Mutating a minibinder against a Paramecium Roadblock/LAMTOR2 domain-containing protein

Target sequence, possibly a single domain of this protein: MQNNLVLQKFLQNNPFIEGIVLMDKEGIEIIAAFQNENSKLRTGAQSLMYVVAIQQCNENLRKLSDSETKQITLVYDEWIIYFEIWTHTILIFYCNIKANIESLKQLGQDLKRILSPYNDLLEKQQK

Starting binder, 71 residues: SVDPSGPYIKITPLVKPSAKSAADLPAQEIDVVIPLNPGETPEEFFEDNIDEFLEKAREAAKEAGFKVKDN

Modelled complex:
């Protein structure tokens, strides 16, 4: 709850980002912040579907080469959804269609410095 | 470099050298962009179109100089 303040300040500086979610590789939300408390983007069922899709993508990529995806960007008519895949967590930006897609990668890296302790804790706990 | 005009998915693998690839190449991010069918979800994409994604990813990796694994 209190850790939400960092994400809320980040949203204030980035108005085209409607929501930020950090979740684990099983789709469980760790921390989230949204510009609007009543955002429909906050549904948990969609998070699980995205996790499954990401895992299928990576499993197939490993069969082709020693590779895995680090970013996925979905561009729909009204929304851009950006995923950054870390070792034990997934960062999601729910963005207005006017967001600058090229900047989302840098913003994800900026947040990685702040949010990496959550990923590190999961590494210790996932035994 | 030009994204599709309708909905699309962009997947950016980090391709790494392996024992069978060009060992002197650094790991590279390679963009694979595929248009989504109208109303298609990401889950439907991966169920129905994974072969298309993998073929494009294989081609992009080969163009960057990596030797990809056999099927």
């Amino acid at each position: 709850m209190q850790n939400n303040l960092v994400l809320q300040k980040f949203l204030q500086n980035n108005p085209f980002i409607e929501g930020i979610v950090l979740m684990d590789k099983e789709g469980i939300e760790i921390i989230a912040a949204f510009q609007n408390e009543n955002s429909k983007l906050r549904t948990g069922a969609q998070s699980l579907m995205y996790v499954v899709a990401i895992q299928q993508c990576n499993e197939n990529l490993r069969k082709l080469s020693d590779s895995e995806t680090k970013q996925i960007t979905l561009v729909y008519d009204e929304w851009i959804i950006y995923f950054e895949i870390w070792t034990h967590t997934i960062l999601i930006f729910y963005c207005n269609i006017k967001a600058n897609i090229e900047s989302l990668k840098q913003l994800g890296q900026d947040l990685k410095r702040i949010l990496s302790p959550y990923n590190d804790l999961l590494e210790k706990q996932q035994k | 470099s030009v994204d599709p005009s309708g909905p699309y998915i962009k997947i950016t693998p980090l391709v790494k050298p392996s024992a069978k690839s060009a060992a002197d190449l650094p790991a590279q991010e390679i963009d694979v962009v595929i248009p989504l069918n109208p109303g298609e979800t990401p889950e439907e994409f991966f169920e129905d179109n994974i072969d298309e994604f993998l073929e494009k990813a294989r081609e992009a990796a080969k163009e960057a100089g990596f030797k990809v694994k056999d099927n």

All structures and outcomes described here were predicted by computation, and none was measured.

The site combined an exposed strand edge with a neighbouring helix. The binder's first strand paired with the target through backbone hydrogen bonds to target Glu68, Gln71, Thr73 and Val75. The binder's helix lay against target Met49, Ala53, Cys57, Asn60, Leu61 and Leu64. Each candidate was made from the incumbent, the best design up to that point, and compared with it. All mutations were in the binder, and target residues are marked as such.

The first candidate combined Pro4 to Leu, Ile9 to Leu, Pro13 to Ala and Glu40 to Gln. Ile9 had rested on target Ile72 and Leu74, and Pro13 on target Leu61; Glu40 had grazed target Tyr76, and Pro4 had no stable partner. The set was predicted to be neutral and was not kept. Leu9 held only target Leu74, Ala13 made glancing contacts, and binder Thr12 lost its hydrogen bond to target Thr69. The contacts did not explain why this cost nothing.

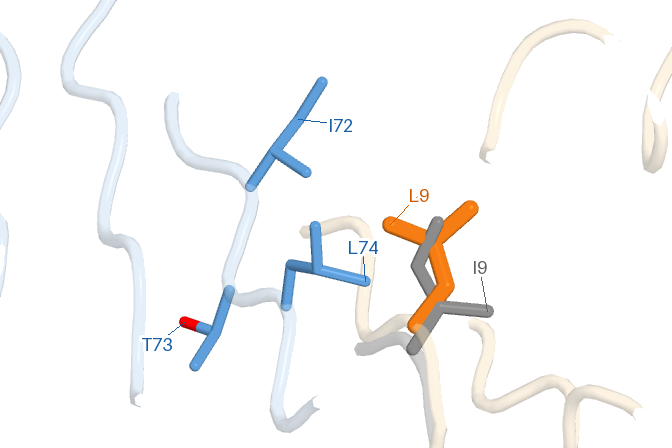
Ile9 to Leu beside target Ile72, Thr73 and Leu74, with the old side chain gray, the new one orange and target residues blue. Dashes in these pictures mark polar contacts in a single prediction; a bond that most other predictions lack is treated as absent in the text.

Lys10 to Leu came with Pro13 to Thr. Lys10 had paired its backbone with target Thr73, and Pro13 had touched target Leu61. Predicted affinity was essentially unchanged, and the incumbent stayed. Both interactions survived, and Leu10 also leaned on target Thr73, perhaps offsetting contacts lost by binder Ile11 and Thr12.

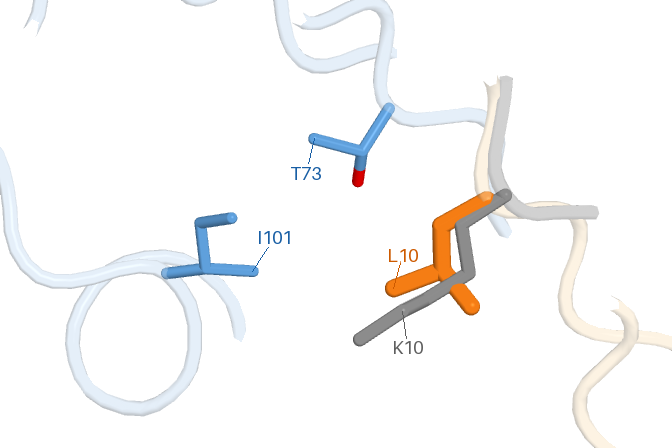
Lys10 to Leu, with target Thr73 and Ile101.

Lys10 to Thr and Glu40 to Leu altered the backbone partner of target Thr73 and the loop residue near target Tyr76. The pair was predicted to be deleterious. No reliable bound arrangement emerged, so there were no contacts from which to assign the loss to either mutation.

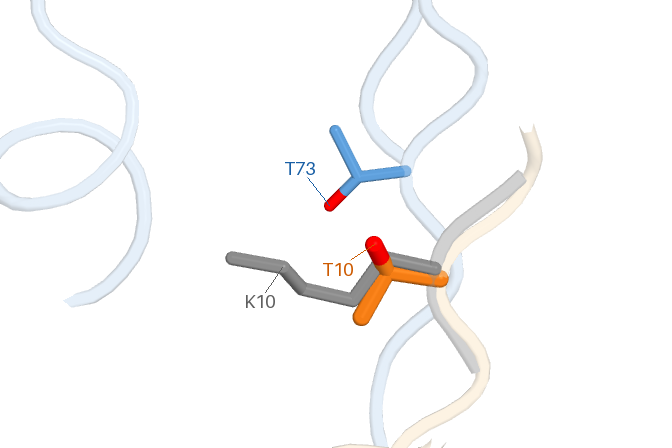
Lys10 to Thr, with target Thr73.

Lys10 to Glu reversed the charge opposite target Thr73, while Ala57 to Gly changed a helix residue with no lasting target contact. Predicted affinity decreased, and the binder could not be placed with confidence. Glycine tends to destabilize helices, so the cause could have been the binder's fold as easily as its charge.

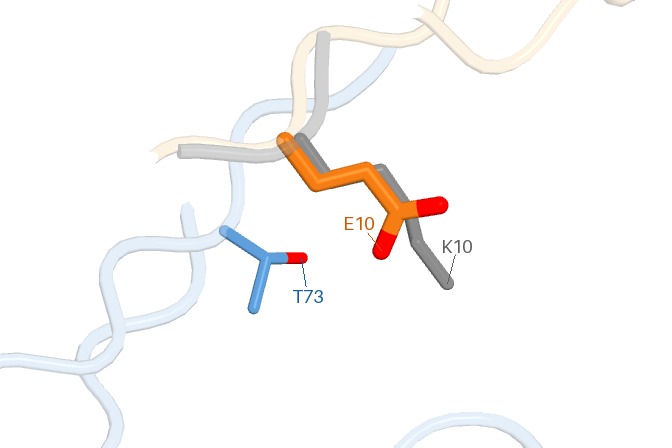
Lys10 to Glu, with target Thr73.

Glu40 to Asp and Val68 to Lys changed loop residues that had only brushed target Tyr76 and Leu64, respectively. They were predicted to be harmless but were not carried forward. Asp40 remained marginal, Lys68 had no regular partner, and binder Ile11 left target Cys57. Neither original side chain seemed to contribute much.

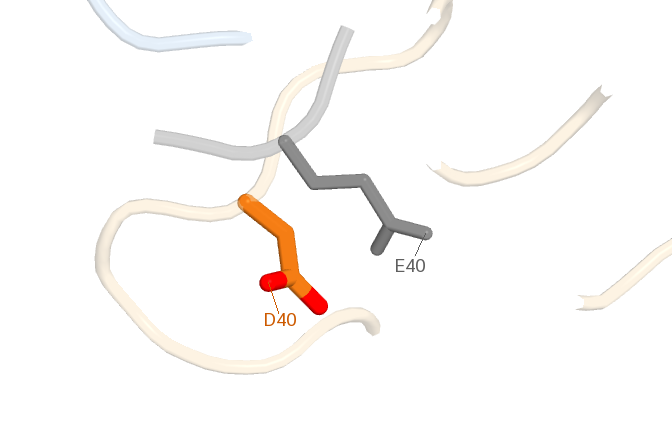
Glu40 to Asp, with the old binder overlaid on the new pose and no target residue near enough to draw.

Lys10 to Gly and Thr12 to His both fell in the pairing strand, where Lys10 had hydrogen-bonded to target Thr73, and Thr12 to target Thr69 and Gln71. The result was a predicted loss, with no dependable model of the complex. Glycine is flexible and threonine favors extended backbones, so either mutation might have loosened the strand.

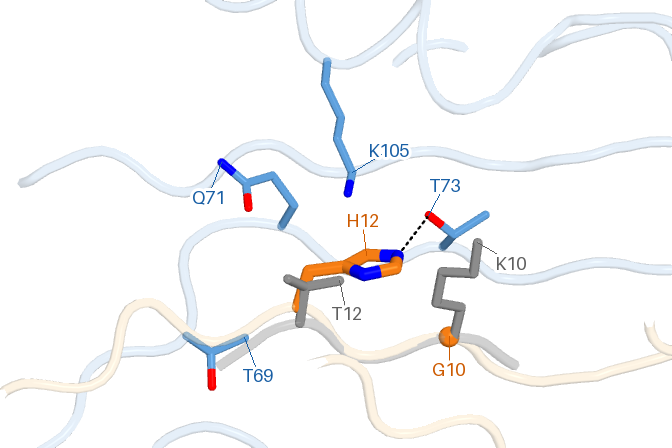
Thr12 to His and Lys10 to Gly, with target Thr69, Gln71, Thr73 and Lys105.

Ile9 to Val and Phe46 to Ala shortened two hydrophobic side chains. Ile9 had contacted target Ile72 and Leu74, and Phe46 had covered Ala53 and Cys57 on the target helix. This was predicted to be harmful, and the binding geometry was uncertain. Removing an aromatic ring from over two small residues plausibly left a gap, although that mutation was not tested alone.

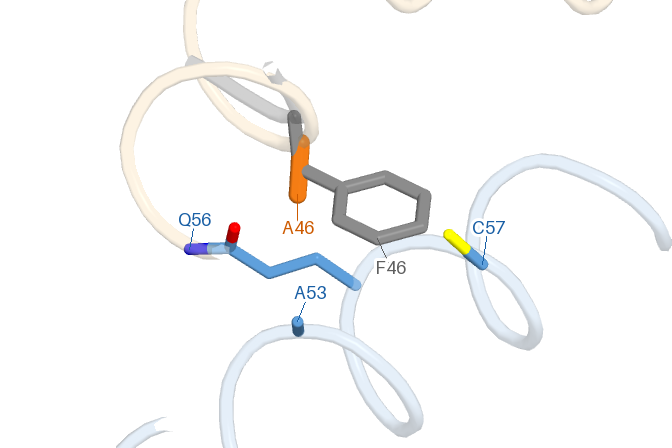
Phe46 to Ala, with target Ala53, Gln56 and Cys57.

Leu14 to Trp was paired with Lys69 to Gln. Leu14 had made a backbone hydrogen bond to target Glu68; Lys69 had bonded to and lain against target Leu64 while forming a salt bridge with target Asp66. Predicted affinity held level, leaving the incumbent in place. Trp14 kept the backbone bond, which needs no particular side chain. Gln69 only skimmed target Lys63 and Leu64, suggesting that the salt bridge was dispensable here.

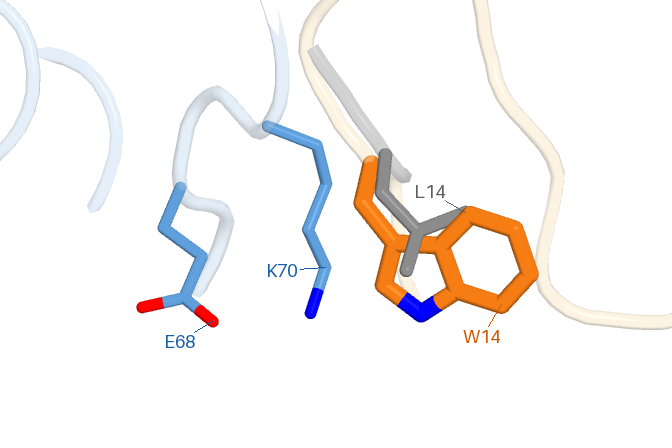
Leu14 to Trp, with target Glu68 and Lys70.

Tyr8 to Ile and Leu14 to His lay toward opposite ends of the strand. Tyr8 had paired with and rested on target Val75, and Leu14 had paired with target Glu68. Predicted affinity decreased sharply. Disturbing both ends may have undone the pairing, but there was no trustworthy structure to confirm it.

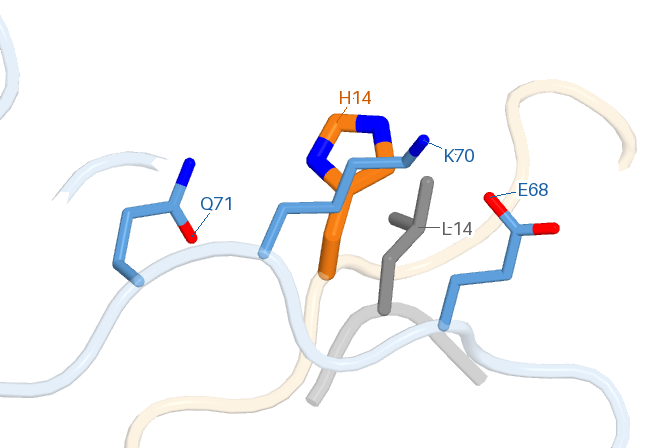
Leu14 to His, with target Glu68, Lys70 and Gln71.

Lys10 to Glu returned alongside Pro42 to Asp. Lys10 had bonded to target Thr73, and Pro42, at the start of the binder helix, had touched target Leu74. The candidate was predicted to be deleterious, and its placement was unresolved. A carboxylate beside leucine would be costly to bury, though Glu10, now present in two predicted losses, was also suspect.

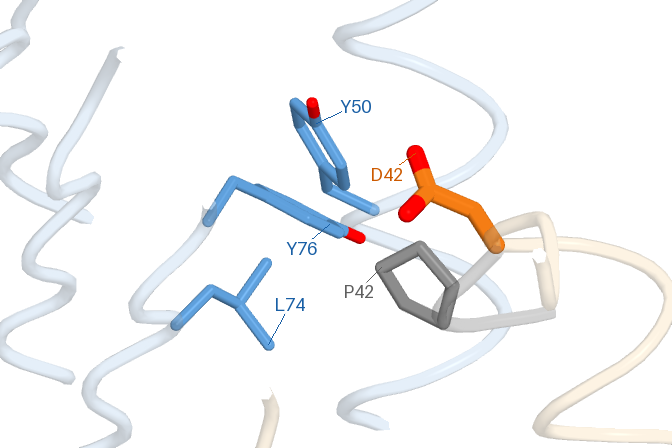
Pro42 to Asp, overlaid on the earlier design's pose, with target Tyr50, Leu74 and Tyr76.

Ile9 to Val was next combined with Pro42 to Leu. Both old residues had touched target Leu74, and Ile9 also target Ile72. Predicted affinity increased, and this candidate became the incumbent. Val9 retained only target Leu74, but Leu42 reached target Ala53, Ile72 and Leu74, and binder Glu40 gained a backbone hydrogen bond to target Tyr76. Leucine probably filled hydrophobic space between the target's helix and strand, though its effect was not separated from that of Val9.

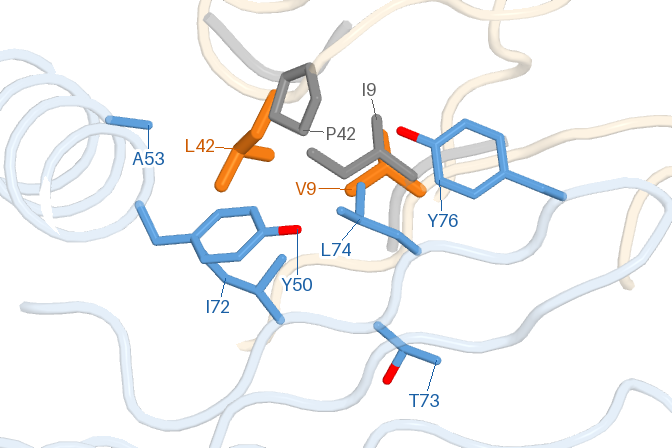
Pro42 to Leu and Ile9 to Val, with target Tyr50, Ala53, Ile72, Thr73, Leu74 and Tyr76.

Lys69 to Leu and Asn71 to Tyr changed the binder's tail. In the incumbent, Lys69 hydrogen-bonded to the backbones of target Arg62 and Leu64 and lay along target Lys63 and Leu64; Asn71 grazed target Lys63. The pair was predicted to be harmful. Both new side chains met target Leu64, but the hydrogen bonds from position 69 vanished, as did one between binder Thr12 and target Lys70. Hydrophobic contact apparently did not replace polar bonding at the end of the target helix.

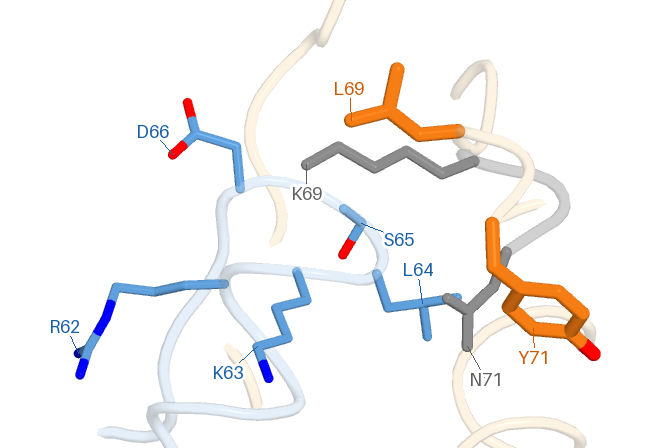
Lys69 to Leu and Asn71 to Tyr, with target Arg62 through Asp66.

Glu43 to Leu and Leu54 to Ile were both in the binder helix. Glu43 had made only light contact with target Met49 and Ala53, and Leu54 had sat against target Asn60. This brought a predicted gain, and both mutations were carried forward. Leu43 settled on target Met49, Val52 and Ala53, while Ile54 spanned target Asn60 and Leu61. Binder Thr41 and Leu42 also picked up target Met49 and Tyr50, respectively. The nonpolar patch likely suited leucine better than glutamate, though Ile54 may have shared the credit.

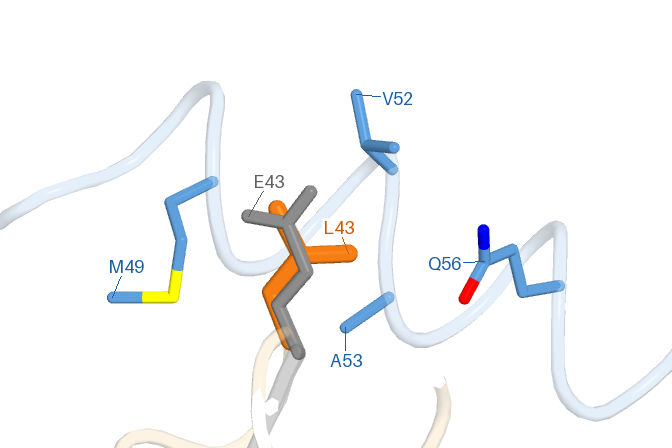
Glu43 to Leu, with target Met49, Val52, Ala53 and Gln56.

Another candidate carried Ile11 to Leu, Pro13 to Ile, Leu14 to Lys and Thr41 to Val. The old residues had touched target Ile72, Leu61, Lys70 and Met49, respectively, with Leu14 also bonded to target Glu68. The predicted loss was large. The three strand positions kept their contacts, but Val41 loosened from target Met49, binder Pro7 left target Tyr76, and binder Thr12 lost its bond to target Thr69. Repulsion between Lys14 and target Lys70 may have contributed, but the contacts did not account for so steep a drop.

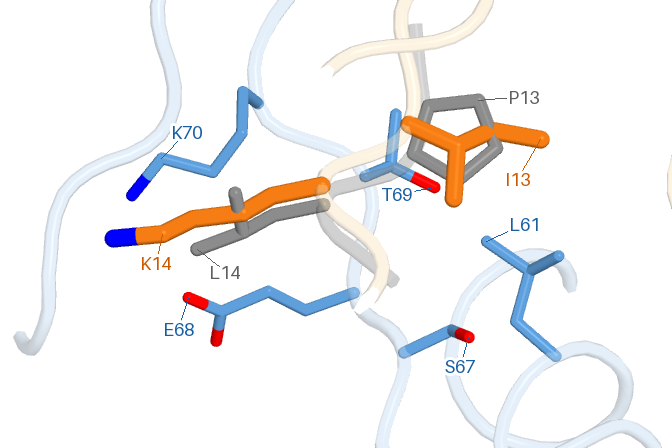
Leu14 to Lys and Pro13 to Ile, with target Leu61 and Ser67 through Lys70.

Thr12 to Gln came with Leu14 to Tyr. Thr12 had hydrogen-bonded to target Thr69, Lys70 and Gln71 and nestled against the last; Leu14 had paired with target Glu68 and touched target Lys70. The mutations were predicted to be strongly deleterious. Gln12 kept only the bond to target Thr69. Tyr14 stayed paired and added a bond to target Ser67, but left target Lys70. The middle of the strand pairing had opened, possibly for want of threonine's branched, strand-favoring side chain.

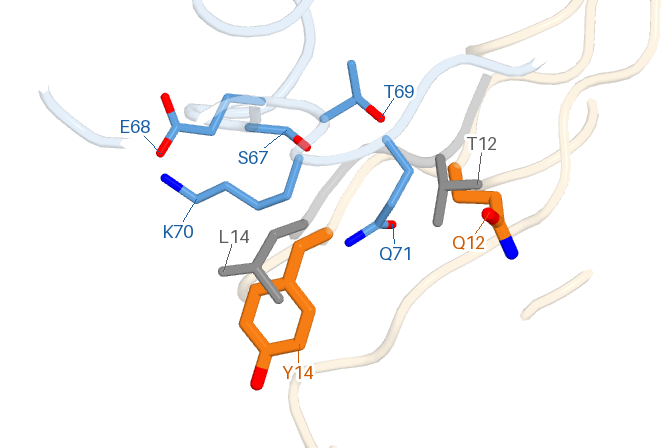
Thr12 to Gln and Leu14 to Tyr, with target Ser67 through Gln71.

Ile11 to Val and Lys69 to Arg followed. Ile11 had contacted target Ile72, and Lys69 had engaged target Arg62, Lys63 and Leu64. The pair was predicted to be neutral and was not adopted. Val11 still reached target Ile72, and Arg69 preserved both hydrogen bonds while losing contact with target Lys63. The replacements seemed similar enough to do the same jobs.

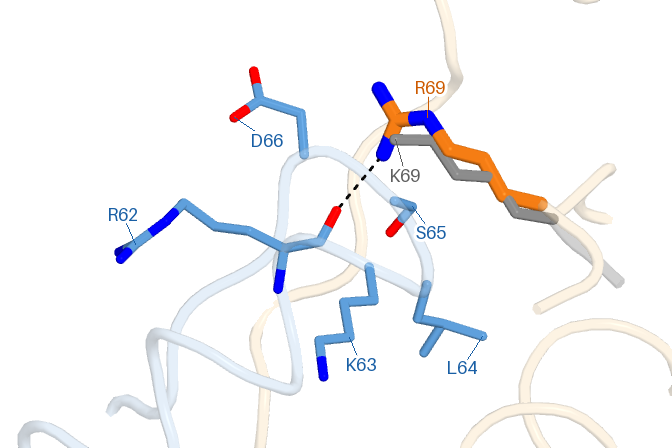
Lys69 to Arg, with target Arg62 through Asp66.

Tyr8 to His, Ile11 to Val, Lys16 to Arg and Glu40 to Gln were made together. Tyr8, Lys16 and Glu40 had formed backbone hydrogen bonds with target Val75, Asp66 and Tyr76, respectively, and Ile11 had touched target Ile72. The set was predicted to be beneficial and became the incumbent. Those bonds persisted, His8 still lay on target Val75, and Arg16 added salt bridges to target Asp66 and Glu68. Binder Leu36 and Phe46 gained target Leu74 and Ile72, respectively, while binder Val9 and Val11 loosened and Thr12 lost its bond to target Thr69. Arginine's reach across two acidic residues was the likeliest reason, though no candidate isolated it.

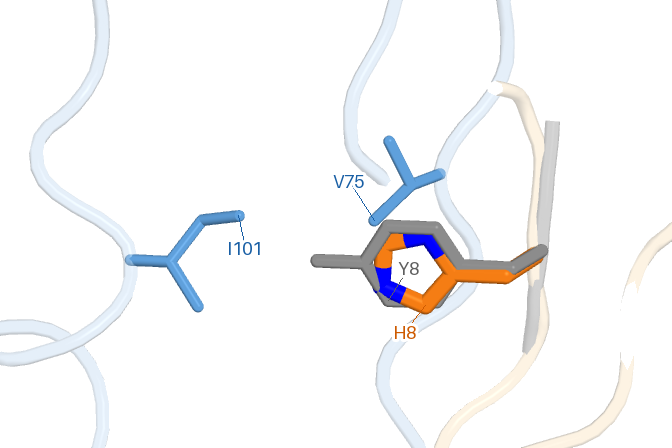
Tyr8 to His, with target Val75 and Ile101.

That candidate was the best overall, with a large predicted gain over the start and a confidently modelled interface. It carried Tyr8 to His, Ile9 to Val, Ile11 to Val, Lys16 to Arg, Glu40 to Gln, Pro42 to Leu, Glu43 to Leu and Leu54 to Ile.

Final binder: SVDPSGPHVKVTPLVRPSAKSAADLPAQEIDVVIPLNPGQTLLEFFEDNIDEFIEKAREAAKEAGFKVKDN

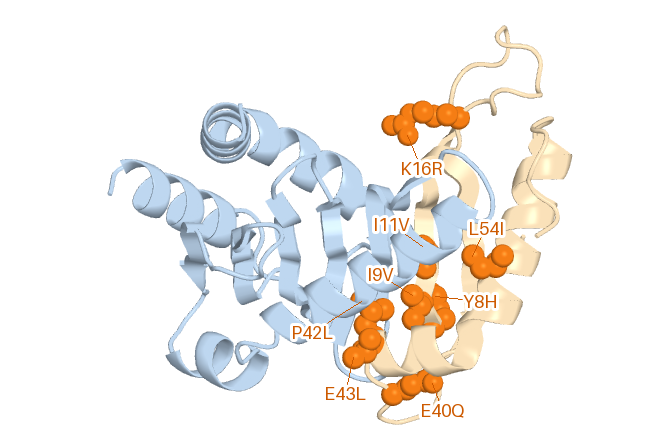
The final complex, with the target pale blue, the binder pale orange and side chains that differ from the start as orange spheres.

The predictions favored a binder that ran a strand along the target from Asp66 to Val75, with backbone bonds from binder positions 8, 10, 12, 14 and 16. Compatible side chains were tyrosine or histidine at 8, lysine or leucine at 10, threonine at 12, and leucine or tryptophan at 14. Arginine at 16 suited the target's acidic Asp66 and Glu68, and valine sufficed at binder positions 9 and 11.

Against the target helix, the predictions favored broad hydrophobic cover: leucines at binder positions 42 and 43, phenylalanines at 46 and 53, and isoleucines at 50 and 54. Lysine or arginine at 69 bonded to the backbone at the end of that helix, although glutamine was tolerated in the starting design.

The choices to avoid were threonine, glutamate or glycine at binder position 10, replacement of Thr12, isoleucine at 8, histidine, lysine or tyrosine at 14, aspartate at 42, alanine at 46 and leucine at 69. Each accompanied a predicted loss, but always alongside other mutations, so its individual cost remained an inference.